Researcher: The target is a DJ-1/PfpI domain-containing protein from Bacteroidales: MPDDYAALVLIGGFGWATQVAERVVPIIRQAVERGKIVGAICNGASFMAKCGFLNSVRHTGNGLEQLQTWGSENYTNPAGYVNAQAVSDRRIVTANGSATLEFARELLLLLENDTPERIEMYYQFNKQGFCALSITSKSIKKQ

The starting minibinder is: MNPQLRRFLRALRALGPRPRDWRGRPITIIVVVVPPNERGEIEVDLVFVAPGPDDRWVTRTEVLR

A model of the two together, with the target as the first chain:
Amino acid sequence: MPDDYAALVLIGGFGWATQVAERVVPIIRQAVERGKIVGAICNGASFMAKCGFLNSVRHTGNGLEQLQTWGSENYTNPAGYVNAQAVSDRRIVTANGSATLEFARELLLLLENDTPERIEMYYQFNKQGFCALSITSKSIKKQ
Amino acid sequence: MNPQLRRFLRALRALGPRPRDWRGRPITIIVVVVPPNERGEIEVDLVFVAPGPDDRWVTRTEVLR
């Protein structure tokens, strides 16, 4: 594991439900303690809830009840659950399993990979195709 | 390649196909963790964004046991 990474990302998969997945906890904890970006999508977010990493941030996942089931007594922040495709709070990014584009958008914004305006332009094109470009073009022309 | 990993990498490239200011930007490393497989192996992929004309999302795979 390099020490100079910018973001730690947990992708989806049912393997997060297994006991072996607990070997990832020290890696997540170190990333959070060092102020790294931490992203988790689908059951990656479920695993974050299970291990208590979502208890102090706004977040989302595949559903509030699903996170409560995975987390049991370890998940103590249902009030922080937001019904959205992706949520970013204090460098923790969470998303439901259908929201890979939204998840990537939030990560790229935090990484400052490009300007927010250009990231949003690519997002809208990938989400809505050329129809989004007519709206974006009007906004760009006024600026 | 793991299908969930492939989906994620495609989304990154779709939204960040060529970073602005690629000259002089530091190398960005994203560590991607795949959940355990049926053999209890945890794949970790290093995704690199290198500055320059080759602005590619490059991966190197390691397995935790």
């Amino acid at each position: 594991m390099p020490d100079d990474y910018a973001a730690l990302v947990l992708i989806g998969g049912f393997g997060w439900a297994t006991q072996v997945a607990e070997r990832v906890v020290p890696i997540i904890r170190q990333a959070v303690e060092r102020g790294k970006i931490v992203g988790a999508i689908c059951n990656g977010a479920s695993f974050m809830a299970k291990c208590g990493f979502l208890n102090s941030v706004r977040h989302t996942g595949n559903g509030l009840e699903q996170l409560q089931t995975w987390g049991s007594e370890n998940y103590t922040n249902p009030a922080g659950y937001v019904n959205a495709q992706a949520v970013s709070d204090r460098r923790i990014v969470t998303a439901n399993g259908s929201a890979t584009l939204e998840f990537a958008r939030e990560l790229l914004l935090l990484l400052e990979n490009d300007t927010p305006e250009r990231i949003e332009m690519y997002y809208q094109f990938n989400k809505q195709g050329f129809c989004a470009l007519s709206i974006t073009s009007k906004s760009i022309k006024k600026q | 390649m793991n299908p969930q990993l492939r989906r994620f990498l495609r989304a990154l490239r779709a939204l960040g196909p060529r970073p602005r200011d690629w000259r002089g930007r530091p190398i960005t490393i994203i560590v991607v963790v795949v959940p355990p497989n049926e053999r209890g192996e945890i794949e970790v992929d290093l995704v690199f964004v290198a500055p320059g004309p080759d602005d590619r999302w490059v991966t190197r795979t390691e397995v935790l046991r």

Modeller: All structures and binding changes here are predicted, not measured.

Researcher: The first step gives the binder isoleucine in place of Arg7, threonine in place of Val32 and aspartate in place of Glu62. What is the predicted effect on binding?

Modeller: Negligible, so the start remains the baseline. Ile7 rests against target Thr100 but loses arginine's hydrogen bonds to it and Gly97. Thr32 leaves target Val9. The binder shifts, and new hydrogen bonds from its Gln4 may compensate.

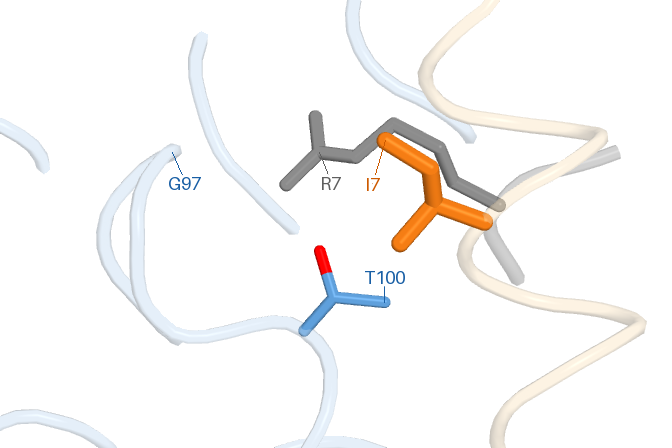
Isoleucine (orange) in place of Arg7 (gray), with target Gly97 and Thr100 (blue). Dashes in these pictures mark polar contacts in a single prediction; a bond that most other predictions lack is treated as absent in the text.

Researcher: Do lysine in place of Arg18 and serine in place of Val31 improve binding?

Modeller: Yes, a predicted improvement, and both enter the baseline. Lys18 reaches target Tyr122, whereas arginine had no lasting partner. Ser31 loses target Met1 and Leu8 but keeps the backbone hydrogen bonds to Ala7 and Val9. Neither mutation can be credited alone.

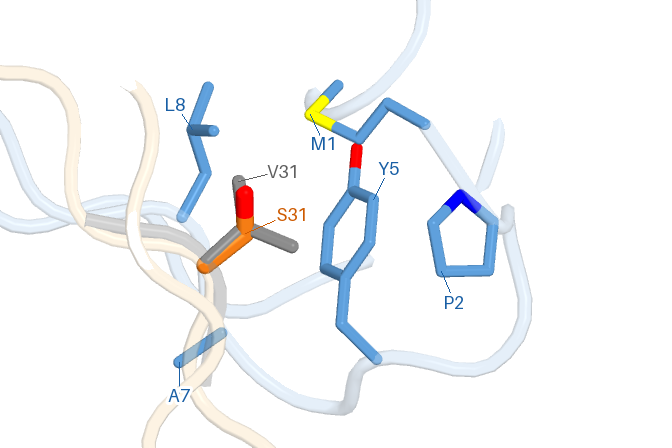
Serine in place of Val31, with target Met1, Tyr5, Ala7 and Leu8.

Researcher: Is the binder stickier with glutamate in place of Ile29, isoleucine in place of Pro36 and lysine in place of Glu62?

Modeller: No, it is modelled as far less sticky. Glu29 sits near target Asp4, suggesting charge repulsion. Ile36 also loses target Ala21, and Lys62 finds no partner.

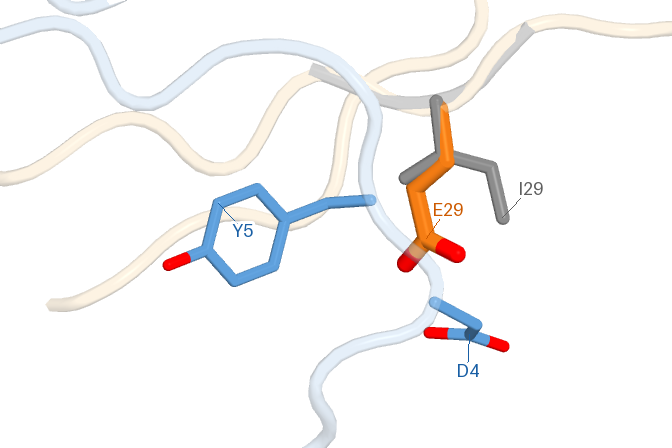
Glutamate in place of Ile29, with target Asp4 and Tyr5.

Researcher: Do phenylalanine in place of Pro35 and aspartate in place of Arg65 reduce affinity?

Modeller: Yes, predicted affinity falls. Compact proline fits against the target's glycine-rich loop. Phenylalanine, perhaps too bulky, keeps target Ile11 and Trp16 but loses Gly12, Gly13 and Gly15 as the binder moves. Asp65 retains the backbone hydrogen bond to target Arg23.

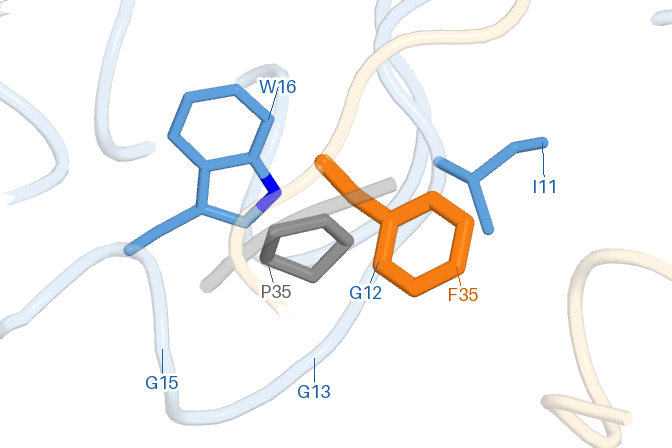
Phenylalanine in place of Pro35, with target Ile11, Gly12, Gly13, Gly15 and Trp16.

Researcher: Would glutamate in place of Leu12, tyrosine in place of Pro35 and methionine in place of Val49 be preferred?

Modeller: No, the baseline is expected to bind far better. The binder's helix loses its hydrophobic contact between Leu12 and target Leu108, and Tyr35 holds only target Ile11. Both losses could matter, while position 49 had little contact to lose.

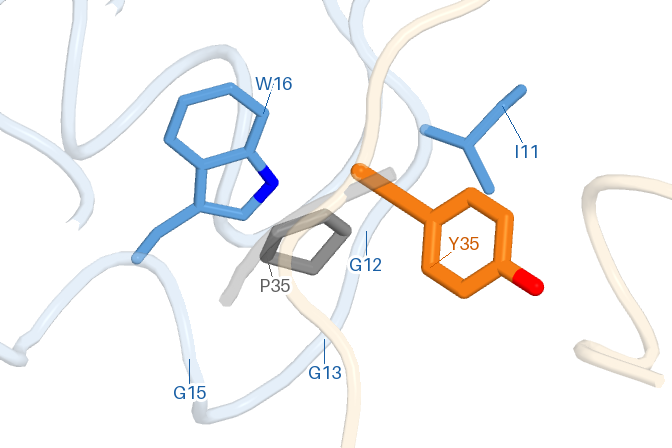
Tyrosine in place of Pro35, with target Ile11, Trp16 and nearby glycines.

Researcher: What word describes the predicted binding with tyrosine in place of Phe8, threonine in place of Ile42 and tyrosine in place of Val44?

Modeller: Decline, a large one. Tyr8 stays among target Val9, Ile11, Phe103 and Leu107, where burying a hydroxyl may be costly. Thr42 only grazes target Val20 and Val24, which isoleucine covered, although Tyr44 adds target Ile27.

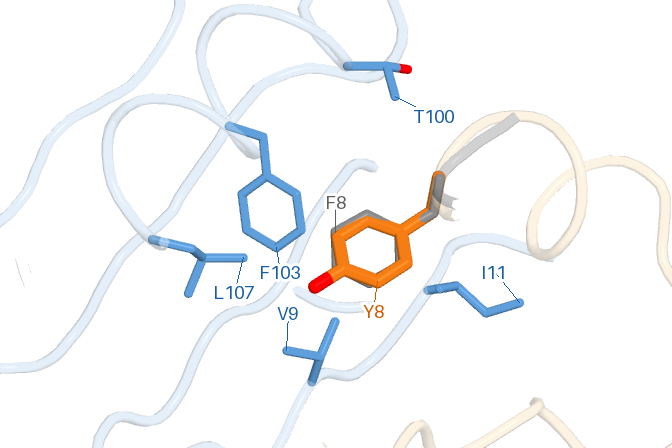
Tyrosine in place of Phe8, with target Val9, Ile11, Phe103 and Leu107.

Researcher: Are isoleucine in place of Asn2, leucine in place of Gln4 and aspartate in place of Glu62 an improvement?

Modeller: No, a large predicted regression. Leu4 adds target Ile41 and Cys42, and the other two lose only faint contacts. The cause may lie farther away, as the binder moves and loses contacts with target Asn113 and Tyr122.

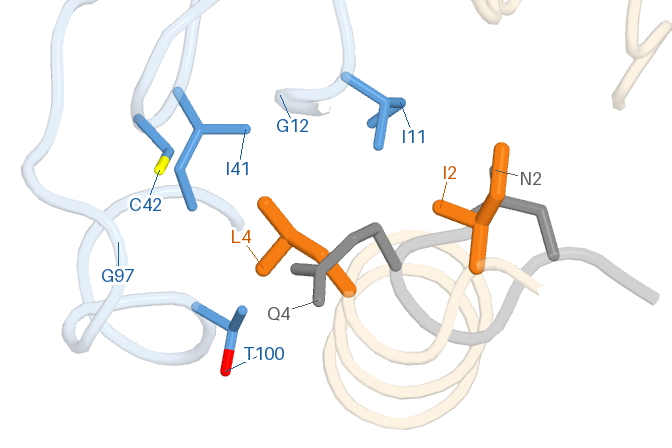
Leucine in place of Gln4 and isoleucine in place of Asn2, with target Ile11, Gly12, Ile41 and Cys42.

Researcher: Do aspartate in place of Leu15 and asparagine in place of Pro17 make it stickier?

Modeller: No, far less sticky, by prediction. Leu15 nestles against Leu101, Ala104, Arg105, Tyr122, Tyr123 and Asn126 on the target's helices. Aspartate loses them all, plausibly because its charge favors water. Asn17 also gives up target Asn113.

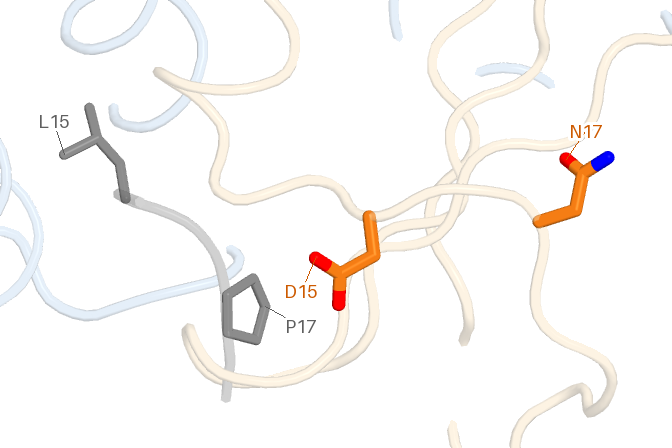
Aspartate in place of Leu15 and asparagine in place of Pro17, with the old binder overlaid on the new pose.

Researcher: Does affinity drop with valine in place of Leu15 and tryptophan in place of Leu46?

Modeller: No, computed affinity seems steady, and the baseline stays. Val15 keeps target Arg105 and Tyr123 and adds Leu108, so a smaller hydrophobic residue may suffice. Trp46 meets target Pro2, as leucine does.

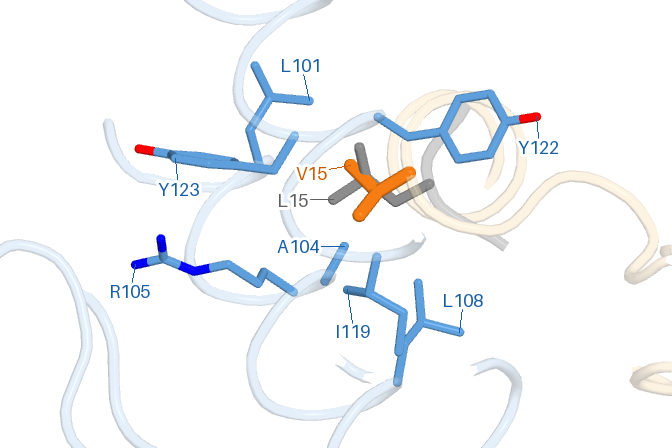
Valine in place of Leu15, with target Arg105, Leu108 and Tyr123.

Researcher: Would tyrosine in place of Ile29 and glutamine in place of Arg65 beat the baseline?

Modeller: No, neither design is predicted to bind better. Tyr29 adds hydrogen bonds to target Asp4 and Tyr5 without evident benefit. Gln65 still bonds to target Arg23 through its backbone.

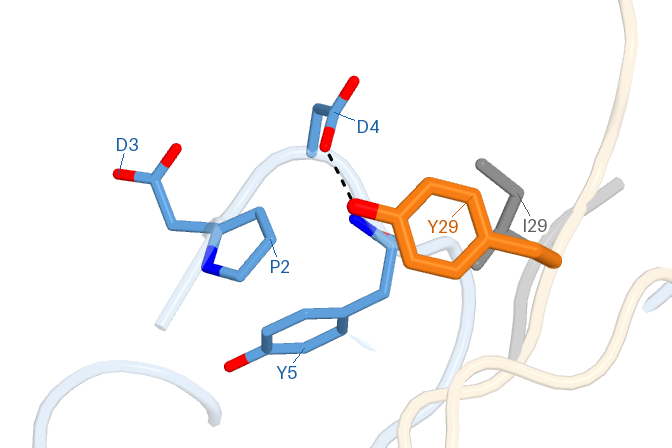
Tyrosine in place of Ile29, with target Asp4 and Tyr5.

Researcher: Briefly, what follows from glutamate in place of Leu12, glutamine in place of Leu15 and alanine in place of Val33?

Modeller: A steep decline in predicted binding. Both polar replacements lose the target's helices. Ala33 loses backbone pairing with target Val9 and Ile11, plus contact with Trp16 and Val24. Helix and strand both appear to lose their anchors.

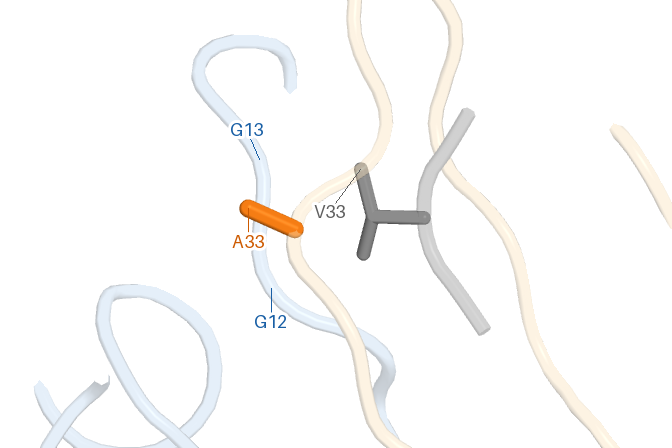
Alanine in place of Val33, with target Gly12 and Gly13 and the old binder overlaid on the new pose.

Researcher: Do isoleucine in place of Ala11 and leucine in place of Val44 improve binding?

Modeller: No, modelled binding is about the same. The larger side chains find no new partners: Ile11 still meets target Thr100 and Leu101, and Leu44 target Met1.

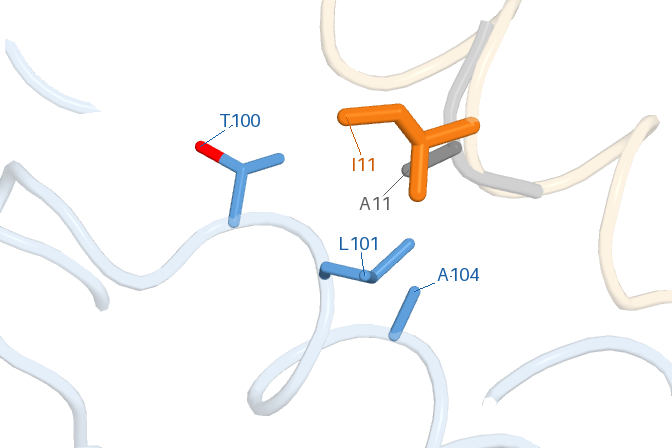
Isoleucine in place of Ala11, with target Thr100, Leu101 and Ala104.

Researcher: Is it stickier with glutamate in place of both Ala11 and Ala50?

Modeller: No, about equally sticky in the prediction. Glu11 keeps target Thr100 and Leu101, perhaps with its charge toward water. Position 50 stays off the interface.

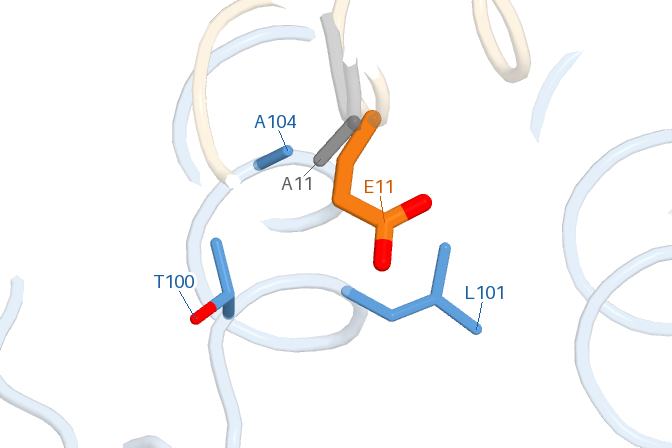
Glutamate in place of Ala11, with target Thr100, Leu101 and Ala104.

Researcher: Do threonine in place of Asp21 and lysine in place of Pro35 reduce affinity?

Modeller: Yes, predicted affinity falls sharply. Thr21 removes a like-charge pairing with target Asp114, but also a salt bridge to target Arg118. Flexible Lys35 only brushes the loop that proline fits. Either loss could contribute.

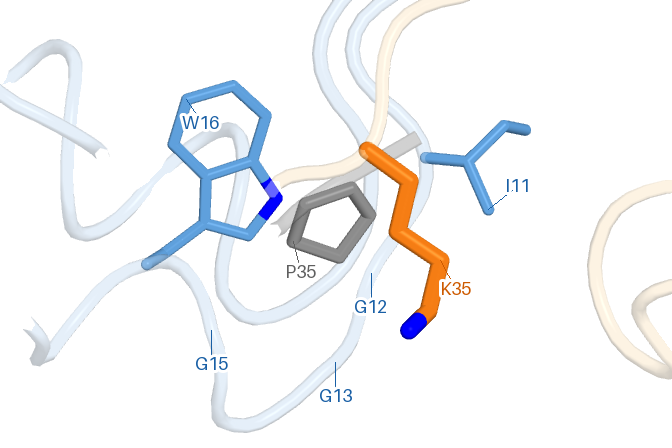
Lysine in place of Pro35, with target Ile11, Gly12 and Trp16.

Researcher: Would threonine in place of Gln4, arginine in place of Trp22 and aspartate in place of Glu43 be preferred?

Modeller: Yes, this variant is predicted to bind far better and becomes the baseline. Thr4 keeps target Ile11 and trades Gly12 for Ile41. Unlike the unengaged tryptophan, Arg22 pairs its backbone with target Glu112 and touches Asp114 and Thr115. Asp43 has no stable contact.

The binder's strand also slips by one residue, so Ile30 now pairs with target Ala7 and Val9, and Val32 with target Val9 and Ile11. This step cannot show which mutation drives the gain.

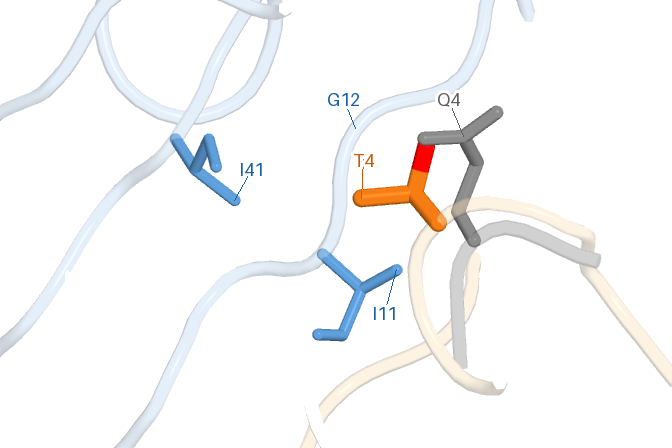
Threonine in place of Gln4, with target Ile11, Gly12 and Ile41.

Researcher: What is predicted for methionine in place of Ala11 and threonine in place of Val34?

Modeller: Decline, and a steep one. Met11 keeps target Thr100 and Leu101, while the more polar Thr34 moves from target Gly15 and Trp16 to Ile11. Position 11's earlier tolerance points toward Thr34 as the cause, though that tolerance comes from another pose.

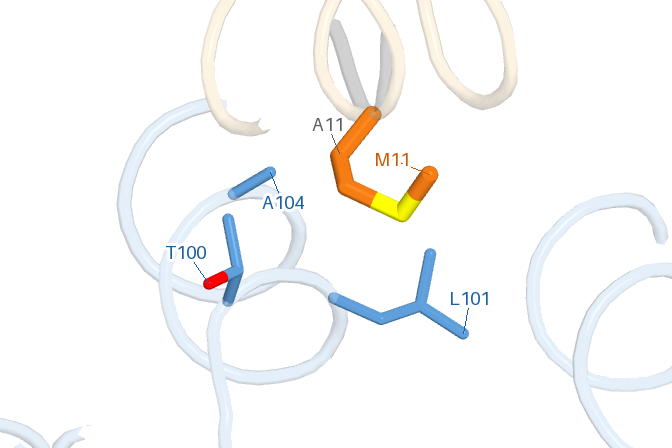
Methionine in place of Ala11, with target Thr100, Leu101 and Ala104.

Researcher: Are aspartate in place of Ile30 and glutamine in place of Leu64 an improvement?

Modeller: No, a large computed regression. Aspartate, a poor strand former, loses the backbone pairing and the contacts with target Tyr5 and Leu8. Gln64 lets go of target Arg23 and Ile27. Both sites may need hydrophobic side chains.

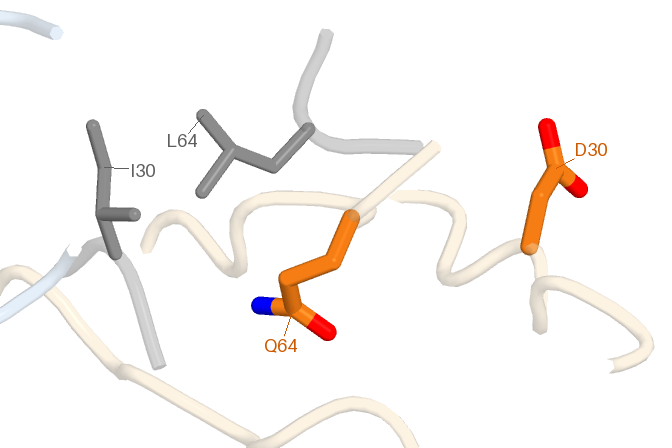
Aspartate in place of Ile30 and glutamine in place of Leu64, with the old binder overlaid on the new pose.

Researcher: Do threonine in place of Asp21 and glycine in place of Val32 make it stickier?

Modeller: No, it is expected to be far less sticky. Gly32 has no side chain to offer target Leu8, Trp16 and Val24, and its backbone pairing disappears too. That seems the likelier cause, since Asp21 hardly engages the target in this baseline.

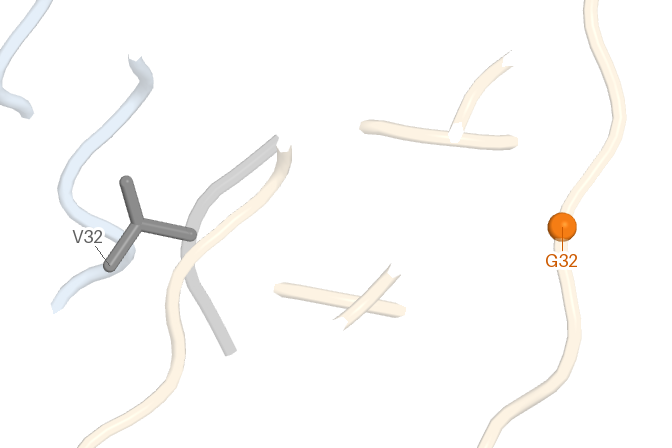
Glycine in place of Val32, with the old binder overlaid on the new pose.

Researcher: Does affinity drop with threonine in place of Leu15, serine in place of Asp21 and phenylalanine in place of Ile30?

Modeller: Yes, modelled affinity drops greatly. Thr15 retains only target Tyr122 and Tyr123, Ser21 skims target Arg118, and Phe30 swaps strand pairing for contact with target Pro2. The binder moves, probably with both helix and strand loosened.

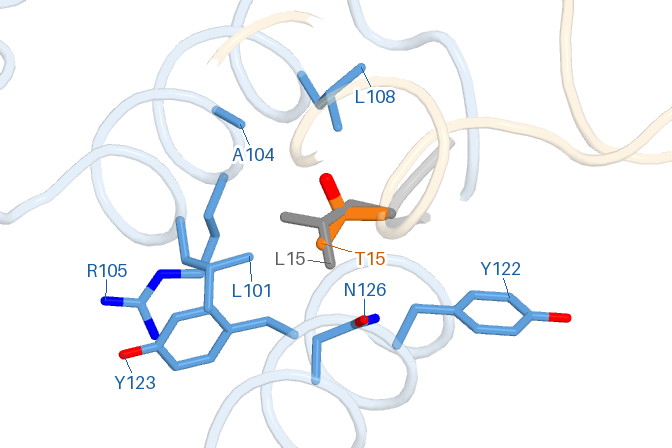
Threonine in place of Leu15, with target Leu101, Arg105, Tyr122 and Tyr123.

Researcher: Which design is best overall?

Modeller: The one carrying Thr4, Lys18, Arg22, Ser31 and Asp43, predicted to bind far better than the start: MNPTLRRFLRALRALGPKPRDRRGRPITIISVVVPPNERGEIDVDLVFVAPGPDDRWVTRTEVLR

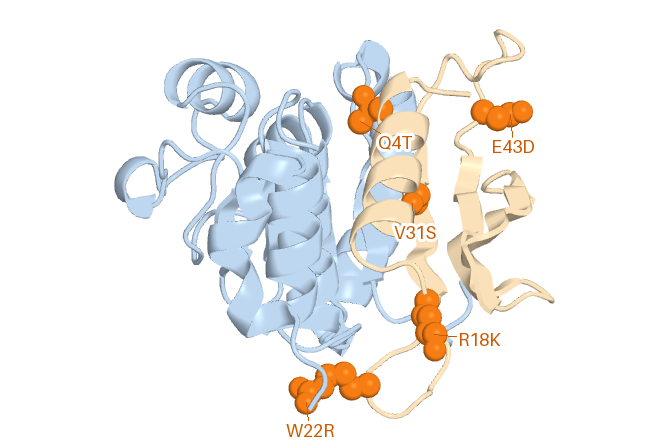
The final complex, with the target pale blue, the binder pale orange and side chains that differ from the start as orange spheres.

Researcher: What does this target want from a binder?

Modeller: The predictions favor a hydrophobic helix face: binder Phe8 against target Val9, Ile11, Phe103 and Leu107, Leu12 against target Leu108, and Leu15 among the target's helices. They also favor a paired strand with branched hydrophobic residues at binder positions 30 and 32. Binder Val34, Pro35 and Leu64 add nonpolar contacts, while the loop around Arg22 offers backbone hydrogen bonds to target Glu112 and Asn113.

Because mutations come in groups, individual preferences remain inferences. The predictions argue against polar or charged replacements at the hydrophobic anchors, negative charge near target Asp4, aromatic bulk at binder position 30, glycine at 32, and large side chains in place of Pro35.